Target, a YlxR family protein from Chloroflexota: MPHRMHVALRTCVVCGKKADKRTLMRVVLTEDGLSVDPSGKMNGRGAYVCPNVSCQETSDMNEVFRKLSRALRIELTDADRQQIRQLASS

Starting design, a minibinder of 73 residues: HSEQKLKELAEKLKKYAREILRLARGAAKIIAIFLIMALKQAIEMGDVELAEEYLKNLKEMLEAVKKKKKKQQ

Folding the sequences together gives this model.
């Protein structure tokens, strides 16, 4: 086995582009709501989202929430969405 | 030495987060929120290289948001 393996690719659930998973943000649903998992070690179903401009150009806000809900196999509640908006106000 | 670097990253995070959250709309705002959360956690982990990468992405997103705002005048 070569010492260096191929780059692990993941698909951004919002824009559909593939990138190195290290450059993507892993979003995980916890008991306390949505969180981000830069270590990749948090338990739970995760979804990867790219942190760049091209991702924001392909979707509106409601579409982003729909794609996250599908990827995490949950229904994001109004409370979850409100929590995210509260982070924006801080 | 790396503690000082983490403090600098945290200050830049506060500056860029305030600006991008005020200016961004729609999907860009949601992506920026996740990026801000990721950057905060990288700083708390003490992972300077990861924090610098997320900060670079945040700065690039802010520049793009400013560019779109000019175009809409």
């Amino acid at each position: 086995m070569p010492h260096r393996m191929h780059v692990a690719l993941r698909t951004c659930v919002v824009c559909g582009k593939k990138a190195d998973k290290r450059t993507l943000m892993r979003v995980v649903l916890t008991e306390d709501g949505l969180s981000v998992d830069p270590s990749g070690k948090m338990n739970g179903r995760g979804a990867y989202v790219c942190p760049n401009v091209s991702c924001q150009e392909t979707s509106d806000m409601n579409e982003v929430f729909r794609k996250l809900s599908r990827a995490l196999r949950i229904e994001l509640t109004d409370a979850d969405r409100q929590q995210i908006r509260q982070l924006a106000s801080s | 030495h790396s503690e000082q670097k983490l403090k600098e990253l945290a200050e830049k995070l506060k500056k860029y987060a305030r600006e991008i959250l005020r200016l961004a709309r729609g999907a860009a705002k949601i992506i920026a929120i996740f990026l801000i959360m990721a950057l905060k956690q990288a700083i708390e982990m003490g992972d300077v290289e990861l924090a610098e990468e997320y900060l670079k992405n945040l700065k690039e997103m802010l520049e793009a948001v400013k560019k779109k705002k000019k175009k809409q005048q």

The site on the target was a largely nonpolar surface centered on strand residues M25, V27 and V36. Helical residues M61, V64, L68, I84, L87 and A88 extended it, as did loops carrying P38 and P51. The binder laid helix 2 across this surface, with F34 in the middle, I30 and I33 against the target's helices, and Q41 hydrogen-bonded to target S35 and the backbone of V36. Binder helix 3 ran past the two prolines, and helix 1 contributed L21.

All structures and binding outcomes described here came from computational prediction, and none was measured. Each candidate was made from the best design so far, called the incumbent, and compared with it.

## Candidate 1: I30→L, A64→I

The mutations I30→L and A64→I ranked lower than the starting design. Binder I30 had rested against target M61, V64 and F65, and binder A64, in helix 3, against target V53. Both replacements were nonpolar, so altered shape or added bulk may have been the difficulty, but the complex was too uncertain to show which.

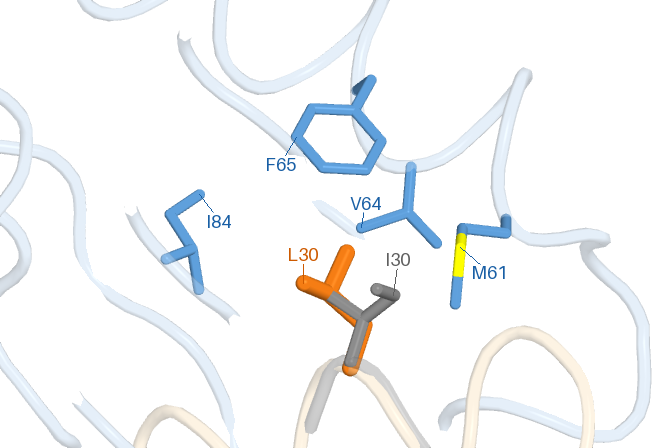
I30→L beside target M61, V64, F65 and I84, with the old side chain gray, the new one orange and target residues blue. In every panel, a dashed line is a polar contact in that particular model; only those that persist from model to model count as bonds in the text.

## Candidate 2: I33→T, L35→A, Y54→L

Combining I33→T, L35→A and Y54→L also lowered the rank. Binder I33 had contacted target I84 and A88, L35 had covered target M25 and P51, and Y54 had only grazed the site. No reliable pose emerged. A polar threonine and a short alanine plausibly gave up useful hydrophobic packing.

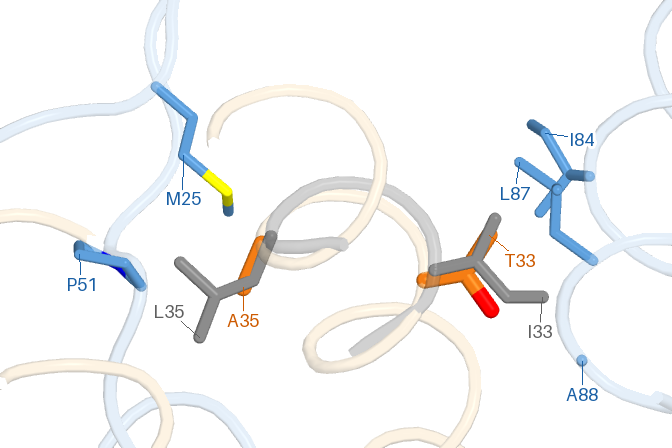
I33→T and L35→A with target M25, P51, I84 and A88.

## Candidate 3: I30→V

On its own, I30→V left the rank about the same and was not kept. Valine, one carbon shorter, still reached target M61 and V64 but lost F65, which suggested that this last contact was dispensable.

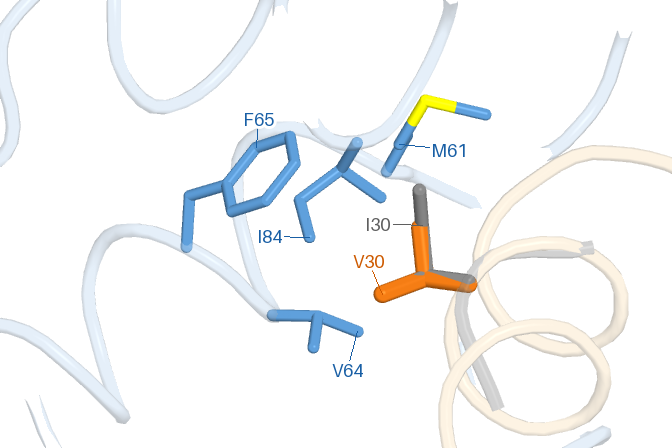
I30→V near target M61, V64, F65 and I84.

## Candidate 4: L21→F, A28→H, K68→H

The candidate carrying L21→F, A28→H and K68→H ranked lower. Originally, binder L21 met target A88, A28 met target Q56, and K68 lay just within reach of target E57. The new rings may have been awkward to accommodate at these edges, although their contacts could not be assigned with confidence.

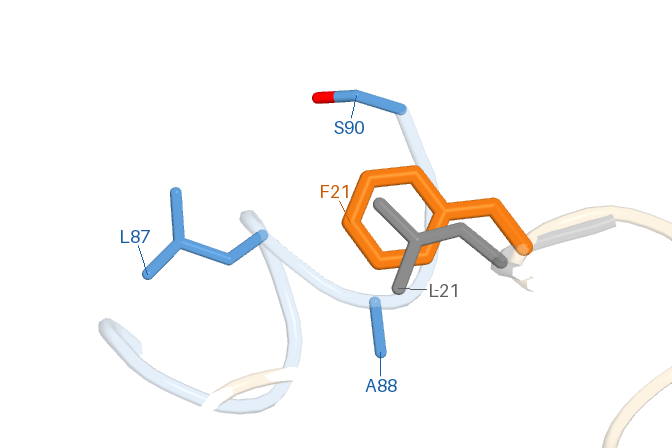
L21→F beside target L87, A88 and S90.

## Candidate 5: A27→L, F34→A

With A27→L and F34→A, the design ranked far lower and had no dependable placement on the target. Binder F34 had lain among target M25, V27, L34, V36 and L68, a hydrophobic hollow that alanine could scarcely fill. Leucine at binder position 27 also added bulk where alanine had faced the polar target residues Q56 and D60, so either mutation could have contributed.

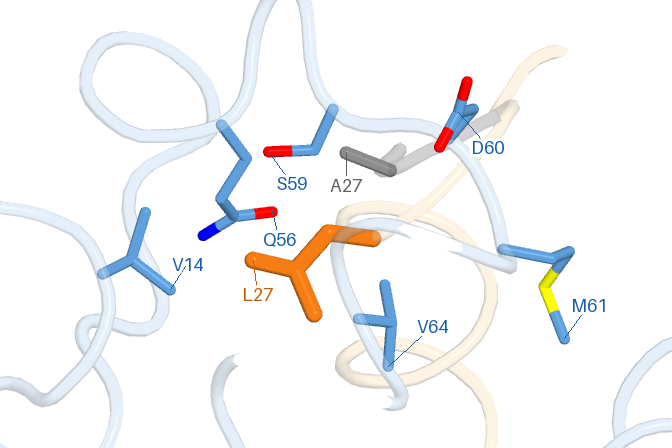
A27→L among target Q56, S59, D60 and M61.

## Candidate 6: G26→N, A27→H, I33→M

A far lower rank followed G26→N, A27→H and I33→M. Binder G26, in the loop before helix 2, had brushed target M61, while A27 sat against target Q56 and D60. Larger residues might have crowded this turn, and flexible methionine might have fitted target I84 and A88 less well than isoleucine. The model was too uncertain to decide.

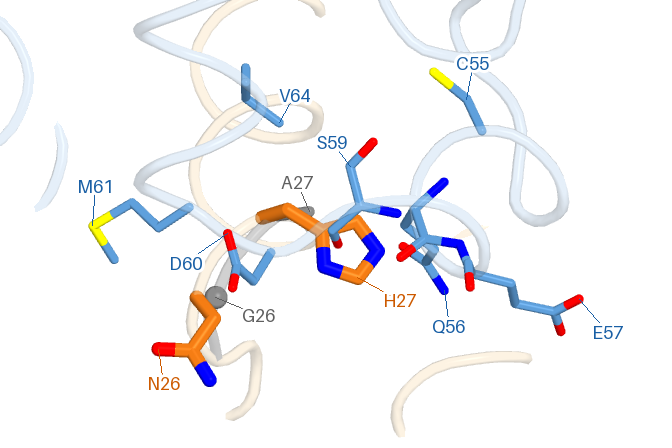
A27→H and G26→N, overlaid on the earlier design's pose, near target Q56, D60 and M61.

## Candidate 7: L21→A, A38→E

The pair L21→A and A38→E ranked far below the incumbent, without a credible pose. Binder A38 had faced target M25 and V36, where a glutamate would probably have had to bury its charge in little space. Shortening binder L21 may also have cost its contact with target A88.

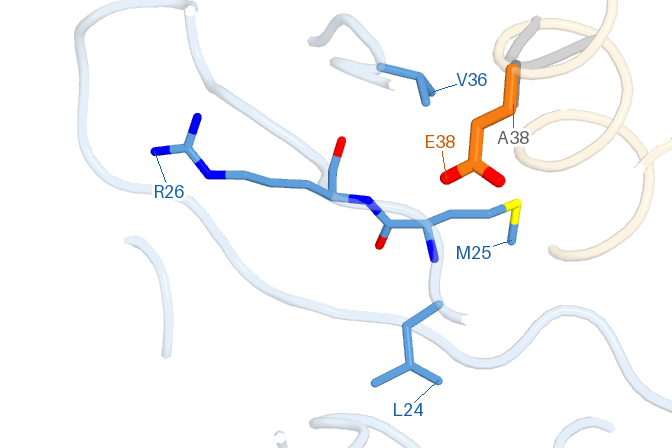
A38→E, superimposed on the earlier design's pose, with target L24, M25, R26 and V36.

## Candidate 8: I30→L, F34→I

Together, I30→L and F34→I ranked far lower. Both preserved hydrophobic character, yet the binder could no longer be placed reliably. Isoleucine lacks the reach and flat face of the ring that had spanned target M25, V27 and L68, while leucine shifted the branch point beside target M61 and V64. Hydrophobicity alone appeared insufficient.

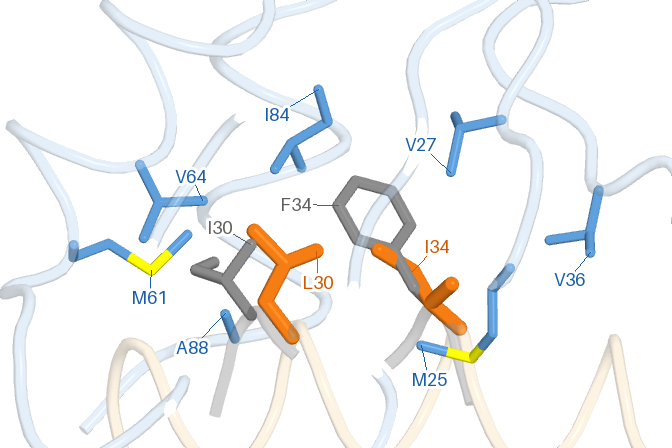
F34→I and I30→L with target M25, V27, V36, M61 and V64.

## Candidate 9: F34→S, Q41→K

Introducing F34→S and Q41→K sent the rank far lower. Serine put a small polar group in place of the binder's central ring. Lysine, unlike glutamine, cannot accept a hydrogen bond through its side chain, and might have paired poorly with target S35 and V36. Neither explanation could be checked against a trustworthy structure.

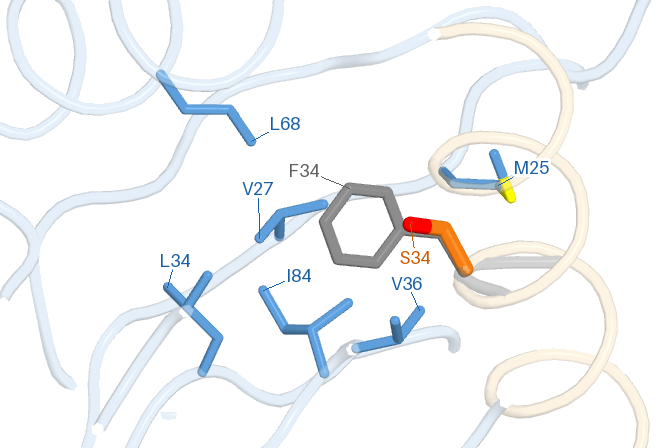
F34→S, laid onto the earlier design's pose, among target M25, V27, V36 and L68.

## Candidate 10: N57→W

The single mutation N57→W ranked far lower. Binder N57, in helix 3, had leaned on target P51, and the tryptophan variant gave no convincing complex. An indole ring can pack well on proline, but this version of the binder apparently could not accommodate it.

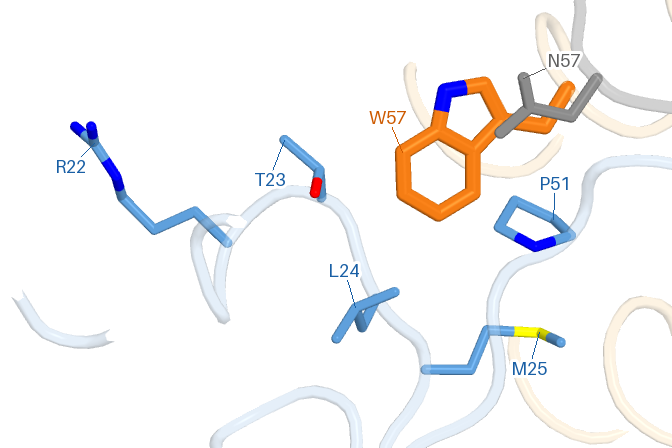
N57→W near target T23, L24, M25 and P51.

## Candidate 11: L21→A, I31→V

Two truncations, L21→A and I31→V, produced a candidate that ranked lower. Binder L21 had touched target A88, and I31 had touched target P51 and C55. The new arrangement was uncertain, but thinner packing at either spot was a reasonable explanation.

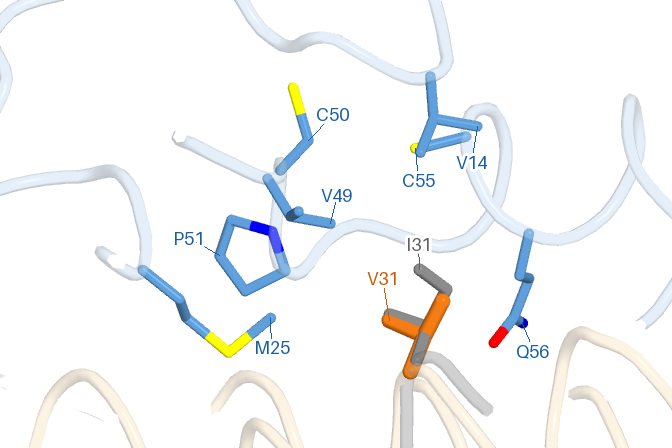
I31→V beside target V49, P51, C55 and Q56.

## Candidate 12: I30→V, I33→V

The combination of I30→V and I33→V ranked higher and became the incumbent. Binder V30 kept target M61 and V64 and exchanged F65 for I84. Binder V33 retained target I84 and A88 and added L87, while binder K29 gained a contact with A88.

Since I30→V alone had been neutral, the gain depended on I33→V, whether by itself or in partnership. The shorter side chains may have let helix 2 settle more snugly against the target's helices.

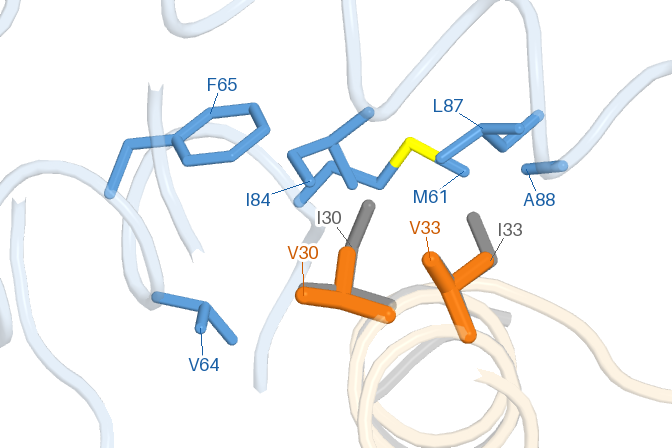
I30→V and I33→V with target M61, V64, I84, L87 and A88.

## Candidate 13: F34→P, Y54→M

Against the new incumbent, F34→P with Y54→M ranked far lower and yielded no reliable pose. Proline removed the ring from the hollow around target M25 and V27 and, lacking a backbone NH, probably disturbed helix 2. The second mutation replaced a tyrosine that by now rested on target P38.

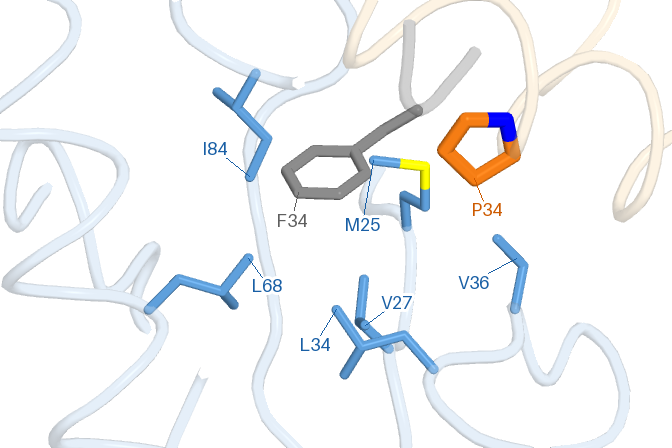
F34→P among target M25, V27, V36 and L68.

## Candidate 14: L35→M, M37→W

The rank was also far lower with L35→M and M37→W. Binder L35 had contacted target M25 and P51, and M37 had contacted target V36. Tryptophan may have been too bulky beside that strand, or methionine a poor substitute for branched leucine; the doubtful model did not separate the two.

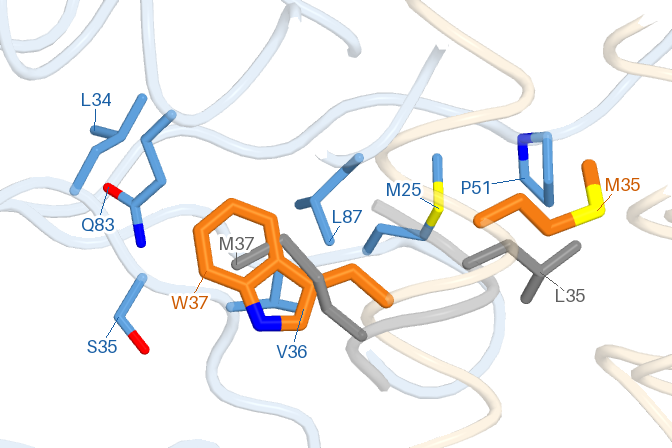
M37→W and L35→M with target M25, S35, V36, P51 and L87.

## Candidate 15: A38→G

A38→G ranked higher and was carried forward. Alanine had pressed on target V36, whereas glycine only skimmed V36 and P38. The new contacts appeared in helix 3, where binder L50 reached target P38 and Y54 reached target M25 and V36. Although glycine usually destabilizes a helix, removing the methyl group seemingly made room for these larger neighbors to approach the target.

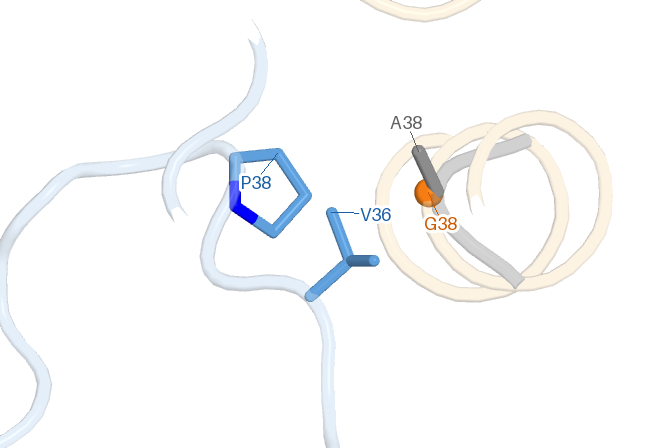
A38→G beside target V36 and P38.

## Candidate 16: L21→A, F34→L

Pairing L21→A with F34→L gave a far lower rank. Binder A21 lost target A88 and merely grazed S90. The new leucine held target M25, V27 and V36 but traded L68 for V49. Binder Q41 also lost its hydrogen bonds, and a new contact between binder M61 and target V53 did not compensate. The pattern suggested a shifted binder, though neither mutation could be blamed alone.

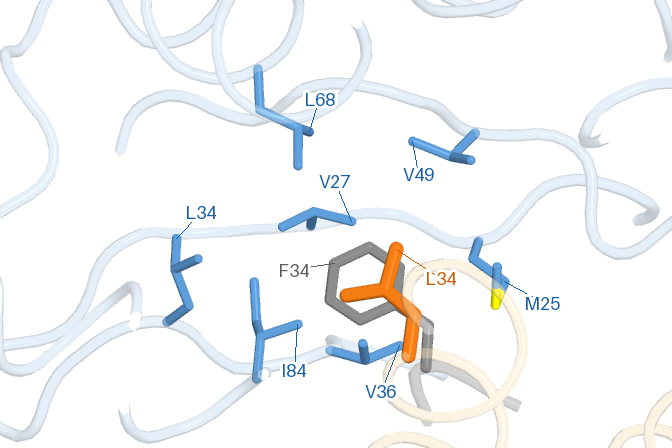
F34→L among target M25, V27, V36, V49 and L68.

## Candidate 17: A27→G

A27→G made no appreciable difference to the rank, so the incumbent stayed. Alanine and glycine alike made only glancing contact around target Q56, S59 and D60. Elsewhere, binder V30 gained target F65 while binder M61 lost target Q56, changes that may have offset each other.

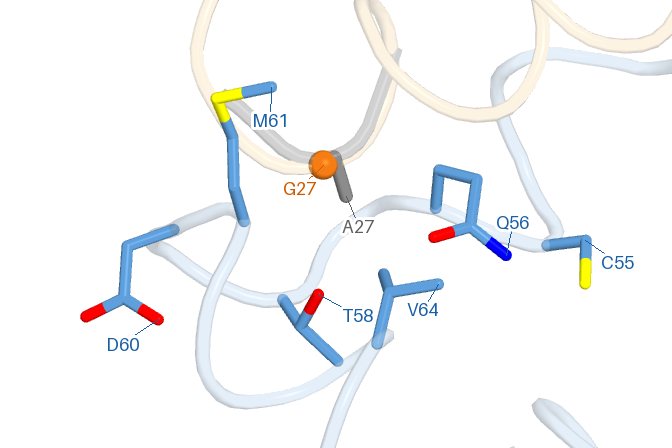
A27→G near target Q56, T58, D60 and M61.

## Candidate 18: N57→W, M61→Y, A64→G

Three mutations in helix 3, N57→W, M61→Y and A64→G, ranked higher together and were all kept. Where asparagine had met only target P51, W57 spread over T23, L24, M25 and P51. Binder Y61 left target Q56 for P51, N52 and V53. Binder G64 hardly reached V53, but binder K68 now lay against it. In exchange, binder I31 and L35 lost target P51, and Q41 lost its hydrogen bond to target S35.

N57→W had ranked far lower alone, so its effect evidently depended on context. Its two companions, or the mutations adopted earlier in helix 2, may have allowed the ring to settle against the proline.

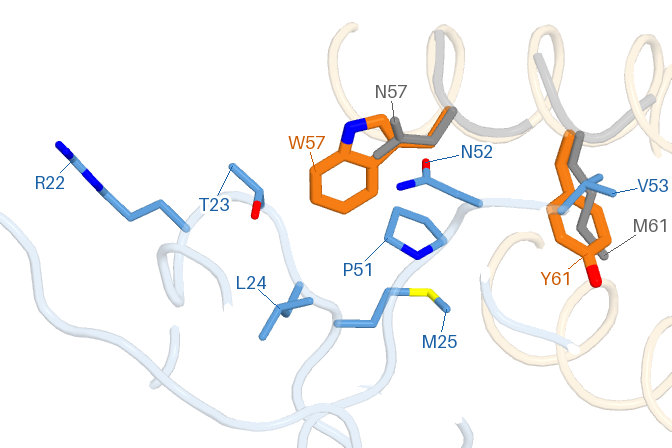
N57→W and M61→Y with target T23, L24, M25, P51, N52 and V53.

## Candidate 19: A27→G, E53→K

With A27→G and E53→K, the candidate ranked about level with the incumbent and was not adopted. Binder G27 exchanged packing on target T58 and D60 for a hydrogen bond between its backbone and that of S59. K53 bonded to the backbone of target R22, a residue that glutamate had only brushed, and binder V30 gained target F65. These peripheral hydrogen bonds perhaps offered little over bonds to water.

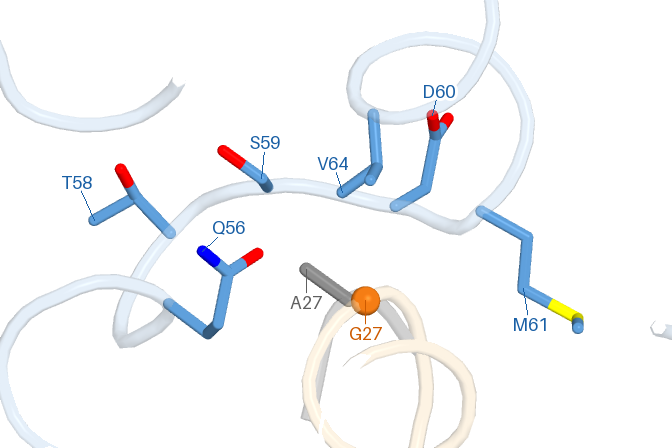
A27→G beside target T58, S59 and D60.

## The resulting design

Candidate 18 was the best overall. Carrying I30→V, I33→V, A38→G, N57→W, M61→Y and A64→G, it ranked far higher than the starting design, and its interface was predicted with confidence.

Final sequence: HSEQKLKELAEKLKKYAREILRLARGAAKVIAVFLIMGLKQAIEMGDVELAEEYLKWLKEYLEGVKKKKKKQQ

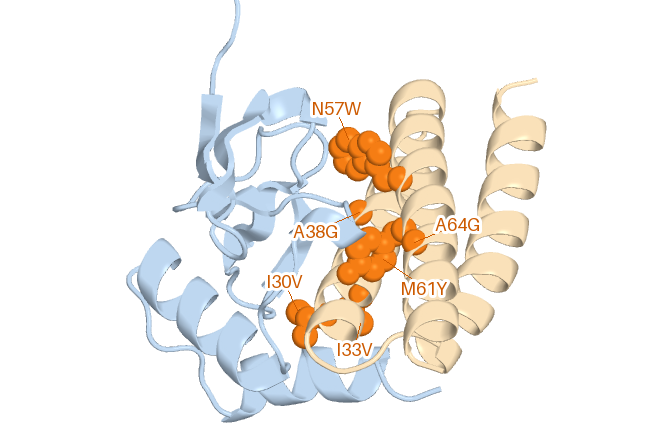
The whole final complex, with the target pale blue, the binder pale orange and side chains that differ from the start as orange spheres.

The predictions favored a binder centered on F34, whose ring lay among target M25, V27, V36 and L68. Every candidate that replaced it ranked far lower, although each carried a second mutation. Around it, helix 2 did best with compact residues: valines at 30 and 33 against target M61, V64, I84, L87 and A88, and glycine at 38 opposite target V36. Binder L21, L35, M37 and Q41 remained as supporting contacts, and position 27 accepted alanine or glycine.

On helix 3, the predictions favored broad aromatic surfaces, with Y54 over target M25, V36 and P38, and W57 and Y61 around target P51, accompanied by G64. They disfavored W57 alone in the starting design, as well as combinations that shortened binder L21, enlarged A27, or put polarity at 33 or charge at 38. Extra hydrogen bonds at the rim brought no clear benefit. The best predicted binding came from close nonpolar packing, with small side chains where helix 2 approached the target and aromatic rings where there was room for them.